# Tuning a minibinder against a histidine kinase

The starting design is a 63-residue minibinder whose third strand pairs with a strand of its target, a histidine kinase sequence from the Bacteroidota/Chlorobiota group. Its first two strands rest against one target helix, and its own helix lies along another. All structures and binding outcomes here are computed predictions, not measurements.

Target: MSAIDRYYQLIQNEKILLTYKGSMDGETISFLVKLVEKSITEAGEKLAIRKKIVNILVESLQNILNYFAEESLDKSLENESFVVVTCTKQEYEITVGNYLSAQRMKTLKKRIDNVNIMSQEDLQKVYLDILENPKVSMSRGAGLGLIDMARRTQNKINYSFSPYDNDYVLFMMGMVINRVKDTVII

Starting design: MPEIVLERKGDRYLLIAEVPDDDDEKIEVYAVVALRSEKGLEEAVELFRKFAERVERKLRRRR

Computed backbone of the complex, before any changes:
């Protein structure tokens, strides 16, 4: 089976703007951001939405980079990290995936769940509190990156854990960015 | 220098490079991107070429 045959289905999906699988380093992140920004700019997307997409993309990919920089994991697992950016009339979705130590799953799930129950007002207050006093992050059980992404998207963070083996799970996280204001009068 | 394969469906492009790891093996590097202009495509291919070249250099240093 040729490489073209394996990837052919990806270009048939009309929603995909960008996909990539491999390790995440600073140069890779820069490359992916430039491709997405080029794509959405050519599509005529509004600057404010383009900036949100770039900010969320950079943050989510940097999280993968930082995770593997902090962990002494097998390079083969790092190379299975991925990103998919999709677009519909209503929204963009940025989905990232990486292998995660199974021991981290419970803590990460709890952090995302805590962020997902916060109102936008709560997210803004917590974000400002963390910027002014980093110790607040430790007491609230949620990191700045998750808070900032939920704050910027104004949507809940989608996520899943898929078993891989006794030591690792596949973690996936999806961030939704709305393309239009909800001003529908019915 | 990695050879780049380009496949197209509508406004989506699959960029593939086979990067030598050892003399007998190649690692595939790919990206899919949606683009609507020839200038945009030319720039994306150049970005991908530079990216694939960086991957090749990293693999050579590992040896």
């Amino acid at each position: 089976m040729s490489a073209i045959d394996r990837y052919y289905q990806l270009i048939q999906n009309e929603k995909i703007l960008l996909t990539y699988k491999g390790s995440m380093d600073g140069e890779t992140i820069s490359f992916l951001v430039k491709l997405v920004e080029k794509s959405i700019t050519e599509a005529g997307e509004k600057l404010a939405i383009r900036k949100k997409i770039v900010n969320i993309l950079v943050e989510s990919l940097q999280n993968i980079l930082n995770y593997f920089a902090e962990e002494s994991l097998d390079k083969s697992l790092e190379n299975e990290s991925f990103v998919v950016v999709t677009c519909t009339k209503q929204e963009y979705e940025i989905t990232v995936g990486n292998y995660l130590s199974a021991q981290r799953m419970k803590t990460l799930k709890k952090r995302i769940d805590n962020v997902n129950i916060m109102s936008q007002e709560d997210l803004q207050k917590v974000y400002l509190d963390i910027l002014e006093n980093p110790k607040v992050s430790m007491s609230r059980g949620a990191g700045l990156g998750l808070i900032d992404m939920a704050r910027r998207t104004q949507n809940k963070i989608n996520y899943s854990f898929s078993p891989y083996d006794n030591d690792y799970v596949l973690f996936m996280m999806g961030m939704v960015i709305n393309r239009v204001k909800d001003t529908v009068i019915i | 220098m990695p050879e780049i394969v380009l496949e197209r469906k509508g406004d989506r492009y699959l960029l593939i490079a086979e990067v030598p790891d050892d003399d007998d093996e190649k690692i595939e590097v790919y990206a899919v991107v949606a683009l609507r202009s020839e200038k945009g495509l030319e720039e994306a291919v150049e970005l991908f070429r530079k990216f694939a070249e960086r991957v090749e250099r990293k693999l050579r240093r590992r040896r």

Each step makes replacements in the parent sequence, the best binder so far.

## Step 1

Problem: Say we engineer K9H, I27W and F51N into the binder. On its strands, Lys9 touches target Ile11 and Ile27 has no steady partner; helical Phe51 meets target Tyr20, Thr28 and Phe31. Gain, loss, or no real change in predicted binding?

Solution: A large gain, making this the parent sequence. His9 adds target Gln12, Trp27 reaches target Lys75, Ser76 and Asn79, and Asn51 hydrogen-bonds to target Tyr20. The new aromatic contact plausibly helps, though no replacement is tested alone.

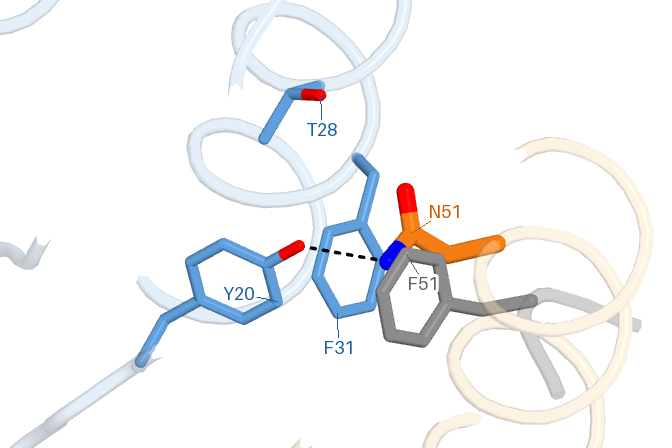
F51N beside target Tyr20, Thr28 and Phe31, with the old side chain gray, the new orange and the target blue. Throughout, dashed lines are the polar contacts of just the one model drawn; the description keeps to bonds found in a majority of the models.

## Step 2

Problem: On the binder's strands, Glu7 grazes the target's N-terminus, Tyr30 contacts target Tyr7, Leu10 and Lys21, and Val32 pairs with target Thr19. Describe the change in predicted affinity from E7R, Y30D and V32I.

Solution: Predicted affinity holds steady, and the parent sequence stays. Asp30 hydrogen-bonds to target Tyr7 and Ile32 adds target Leu10 and Ile11, but binder Glu28 and Lys58 lose salt bridges. Gains and losses may cancel.

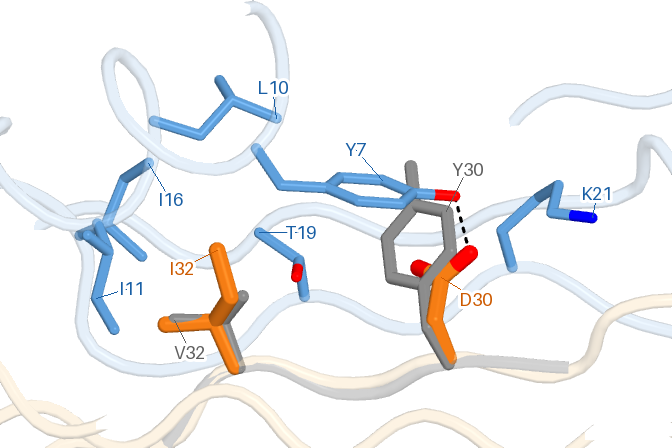
V32I and Y30D near target Tyr7, Leu10, Ile11 and Lys21.

## Step 3

Problem: Binder Trp27 lies against target Lys75, Ser76 and Asn79, Ala34 pairs with target Leu17, and Asn51 bonds to target Tyr20. Does the W27Y, A34K, N51H variant improve predicted binding?

Solution: No; it is neither better nor worse, and is set aside. Tyr27 makes only slight contact, while His51 keeps the bond to target Tyr20. Lys34 preserves the strand pairing, presumably because that relies on backbone atoms.

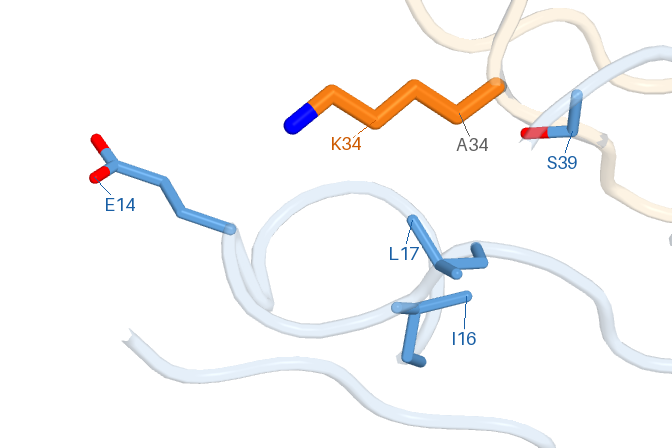
A34K beside target Leu17 and Ser39.

## Step 4

Problem: Binder Tyr30 touches target Tyr7, Leu10 and Lys21, while helical Gly40 hardly reaches target Lys38 and Glu42. Could Y30D and G40N give a tighter predicted hold?

Solution: Yes, and both enter the parent sequence. Asp30 forms a hydrogen bond with target Tyr7 and a salt bridge with target Lys21; Asn40 hydrogen-bonds to target Lys38 and Glu42. Polar groups seem to suit both sites, though their shares cannot be separated.

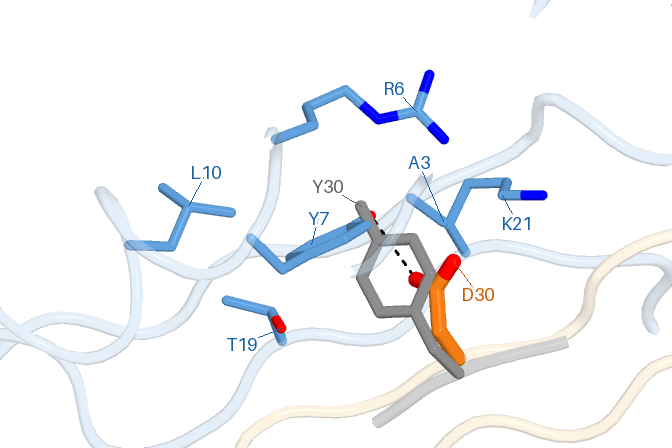
Y30D beside target Tyr7 and Lys21.

## Step 5

Problem: Say we introduce A34D, N40S and N51Y. Binder Ala34 pairs with target Leu17, Asn40 bonds to target Lys38 and Glu42, and Asn51 to target Tyr20 and Thr28. Gain, loss, or no real change in predicted binding?

Solution: A large loss, so the variant is dropped. No reliable bound arrangement emerges to explain it. A charge beside leucine, or crowding by tyrosine, is a possible cause.

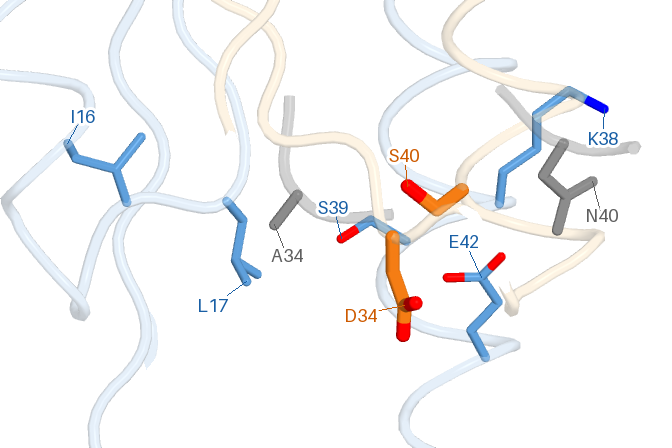
A34D and N40S, overlaid on the parent's pose, near target Leu17, Lys38 and Glu42.

## Step 6

Problem: Binder His9 touches target Tyr8 and Ile11, the loop backbone at Ser37 bonds to target Glu42, and Asn40 bridges target Lys38 and Glu42. Describe the change in predicted affinity from H9Y, S37T and N40S.

Solution: Predicted affinity falls sharply, and the parent sequence stands. Tyr9 and Thr37 retain their partners, but Ser40 loses target Lys38, and several contacts elsewhere disappear. Serine may be too short to span both charged residues.

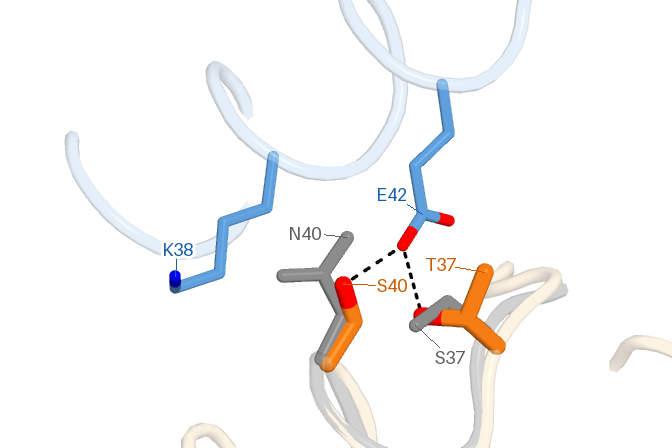
N40S and S37T beside target Lys38 and Glu42.

## Step 7

Problem: Along the binder's third strand, Asp30 bonds to target Tyr7 and Lys21, Val32 touches target Ile11, Ile16 and Thr19, and Val33 meets target Leu18. Does the D30E, V32M, V33F variant improve predicted binding?

Solution: No, it is a regression and is discarded. Glu30 loses target Tyr7, Met32 loses target Ile11, and Phe33 makes only glancing contact. These longer side chains probably fit poorly beside the paired strands.

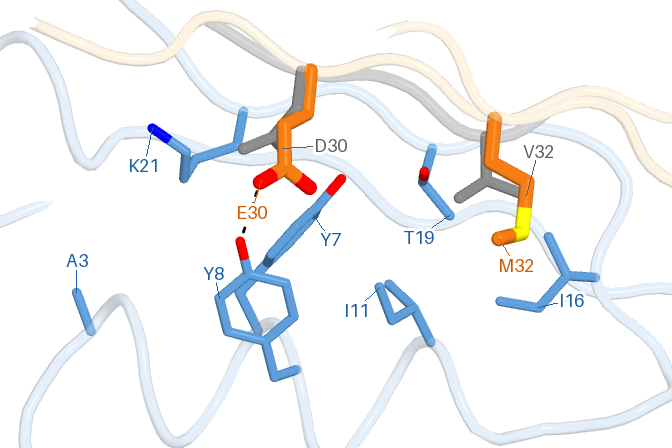
V32M and D30E near target Tyr7, Ile11, Thr19 and Lys21.

## Step 8

Problem: Arg12, on the binder's second strand, bonds to the target backbone at Glu14 and Ile16. Ala34 pairs with target Leu17, and helical Ala44 grazes target Leu35. Could R12Y, A34H and A44M tighten the predicted hold?

Solution: No, the predicted hold is far looser, and none is kept. The complex is too uncertain to assign contacts. Losing arginine's hydrogen bonds or enlarging the alanines could be responsible.

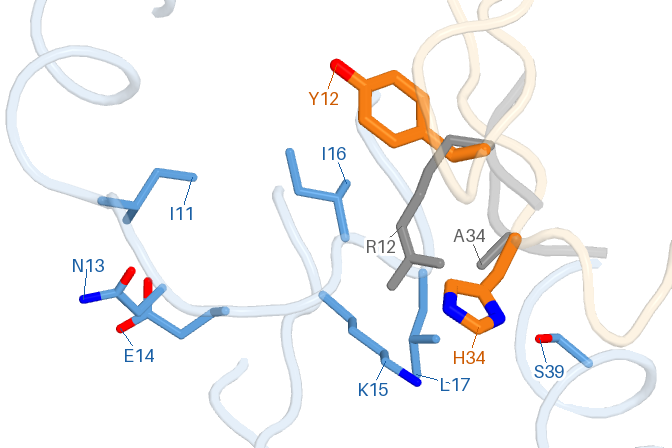
A34H and R12Y near target Glu14, Ile16 and Leu17.

## Step 9

Problem: Say we make H9V and W27Y. Binder His9 contacts target Tyr8 and Ile11, and Trp27 contacts target Lys75, Ser76 and Asn79. Gain, loss, or no real change in predicted binding?

Solution: No real change, so the parent sequence remains. Val9 meets target Ile4 and Ile11, and Tyr27 keeps tryptophan's partners, suggesting that either ring can serve.

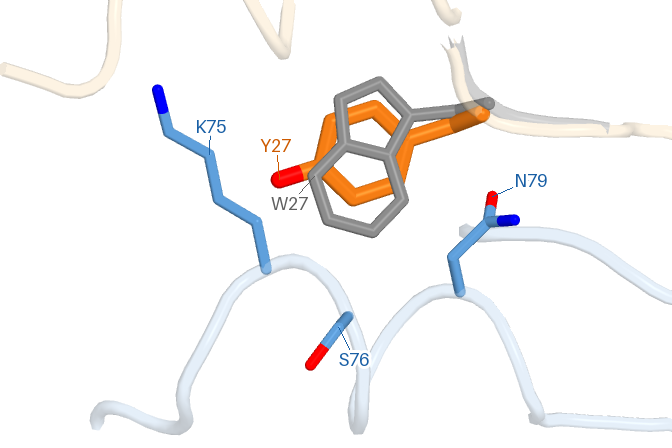
W27Y beside target Lys75, Ser76 and Asn79.

## Step 10

Problem: Binder Glu28 and Asp30 form salt bridges with target Arg6 and Lys21 respectively; helical Leu47 rests on target Phe31 and Lys34. Describe the change in predicted affinity from E28V, D30Q and L47E.

Solution: Predicted affinity falls, and the variant is dropped. Val28 and Gln30 keep their backbone bonds but lose the salt bridges. Glu47 gains one with target Lys34, apparently too little to compensate.

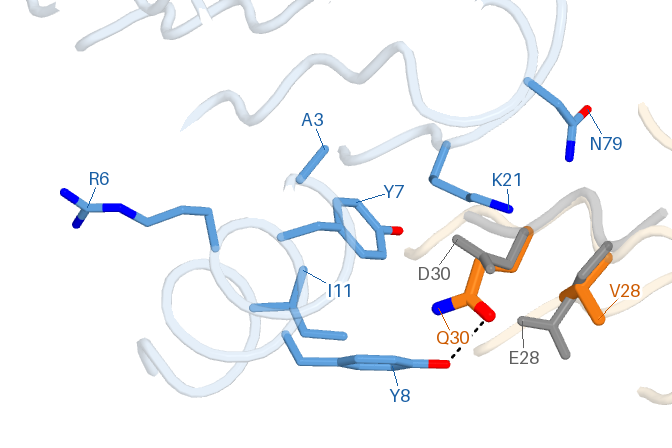
D30Q and E28V near target Arg6, Tyr7 and Lys21.

## Step 11

Problem: Binder Arg12 holds the target loop at Glu14 and Ile16, while helical Lys58 bonds to target Ser23, Met24 and Glu78. Does the R12L, K58R variant improve predicted binding?

Solution: No, it is a large regression and is not kept. Leu12 merely touches target Ile16, Arg58 turns to target Asp25, and the binder shifts into a different strand pairing. The original polar contacts may help keep the strands aligned.

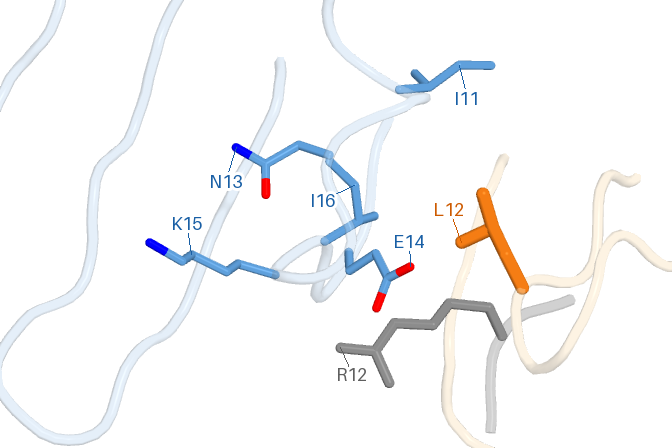
R12L beside target Ile11, Glu14 and Ile16.

## Step 12

Problem: Binder Trp27 covers target Lys75, Ser76 and Asn79, strand residue Ala31 touches target Tyr20, and Asn40 bonds to target Lys38 and Glu42. Could W27H, A31D and N40W give a tighter predicted hold?

Solution: No, a much looser one, leaving the parent sequence unchanged. The binder cannot be placed reliably, so burial of aspartate or crowding by the new tryptophan remains conjecture.

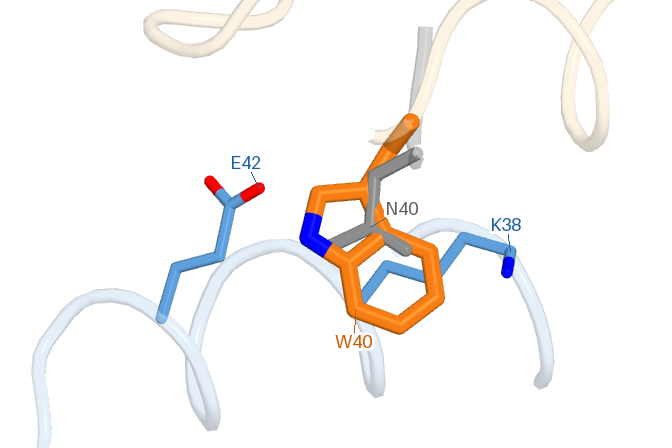
N40W, overlaid on the parent's pose, beside target Lys38 and Glu42.

## Step 13

Problem: Say we engineer V32I, A34K and L59Y. Binder Val32 touches target Ile11, Ile16 and Thr19, Ala34 pairs with target Leu17, and helical Leu59 meets target Lys75. Gain, loss, or no real change in predicted binding?

Solution: A gain, and all three join the parent sequence. Ile32 adds target Tyr7 and Leu10, Lys34 keeps alanine's contacts, and Tyr59 adds target Ser23 and a hydrogen bond to target Asn79. Since V32I and A34K appeared in neutral variants, Tyr59 is a plausible contributor, but it is not isolated.

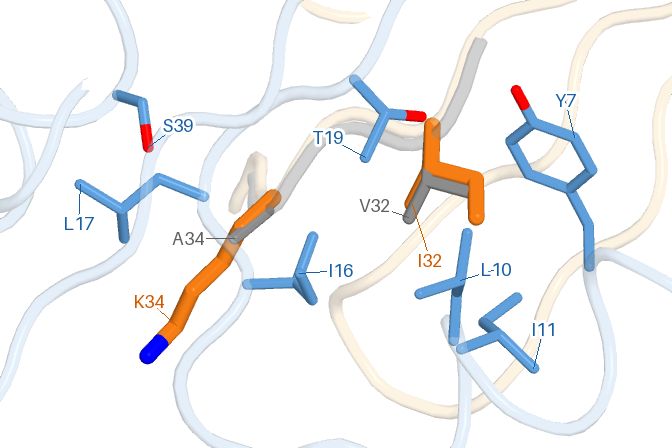
V32I and A34K near target Tyr7, Leu10, Ile11 and Leu17.

## Step 14

Problem: Binder Ser37 bonds to target Glu42, while Lys58 and Arg62, near the binder's C-terminus, both form salt bridges with target Glu78. Describe the change in predicted affinity from S37Q, K58E and R62M.

Solution: Predicted affinity falls steeply, and the parent sequence stays. There is no dependable complex to inspect, but removing positive charges and placing an acid near target Glu78 probably hurts.

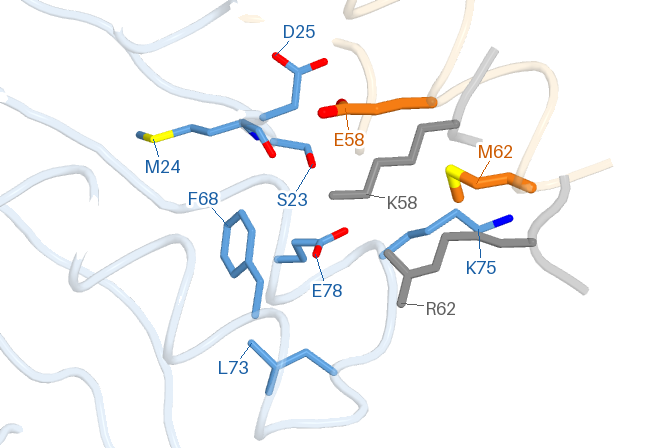
K58E and R62M, overlaid on the parent's pose, near target Ser23, Lys75 and Glu78.

## Step 15

Problem: Binder Trp27 touches target Lys75, Ser76 and Asn79, the loop backbone at Arg36 bonds to target Glu42, and helical Arg54 meets target Asp25 and Glu27. Does the W27E, R36P, R54D variant improve predicted binding?

Solution: No, it is a large regression and is discarded. Binder Glu27 only brushes target Asn79, Pro36 cannot donate the backbone hydrogen bond, and Asp54 loses a salt bridge while sitting near the like charge of target Glu27. Each could contribute.

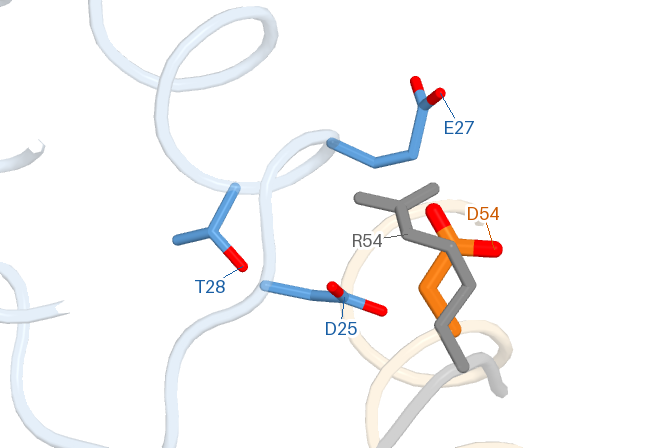
R54D beside target Asp25, Glu27 and Thr28.

## Step 16

Problem: Binder Arg12 bonds to the target backbone at Glu14 and Ile16, and Ala31 touches target Tyr20. Could R12K and A31L tighten the predicted hold?

Solution: No, the predicted hold stays similar, and neither is kept. Lys12 bonds to the target backbone at Ile11 and Asn13, apparently standing in for arginine. Leu31 reaches target Leu18 and Leu35, perhaps offset by binder Ile32 and Val33 losing contacts.

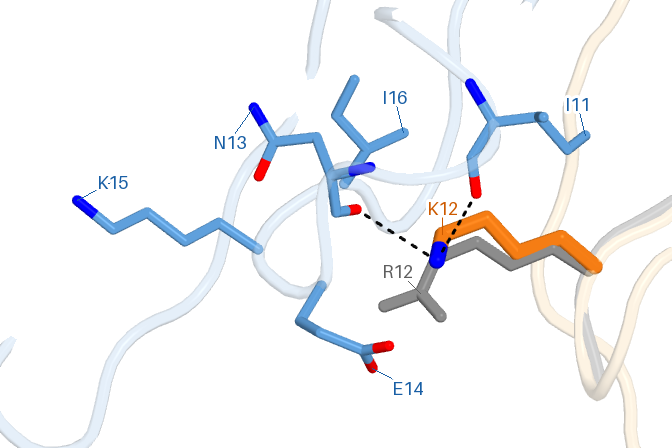
R12K beside target Ile11, Asn13 and Ile16.

## What this target wants

The best design comes from step 13 and is predicted to bind far better than the start. It carries K9H, I27W, Y30D, V32I, A34K, G40N, F51N and L59Y.

Final design: MPEIVLERHGDRYLLIAEVPDDDDEKWEVDAIVKLRSEKNLEEAVELFRKNAERVERKYRRRR

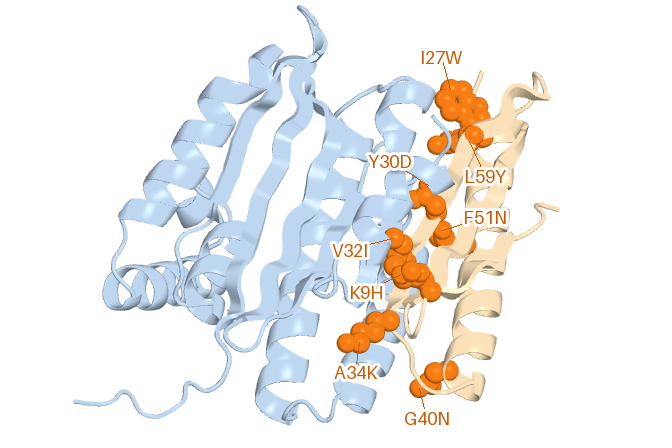
The final complex, with the target pale blue, the binder pale orange and side chains that differ from the start as orange spheres.

Because replacements come in groups, preferences at single positions are inferences. The predictions favor a third strand paired with target Leu17, Thr19 and Lys21. Along it, they favor tryptophan or tyrosine at binder position 27, acids at 28 and 30 near target Arg6 and Lys21, and branched hydrophobic residues at 32 and 33.

Around that strand, they favor arginine or lysine at binder position 12 to hold the target loop, asparagine at 40, a compact hydrogen-bonding residue at 51 and tyrosine at 59. Positive charges at 54, 58 and 62 complement target Asp25 and Glu78.

Variants predicted to bind worse suggest what to avoid in the binder: acids at 27, 31, 34, 54 or 58, uncharged residues at 12, proline at 36, and serine or tryptophan at 40.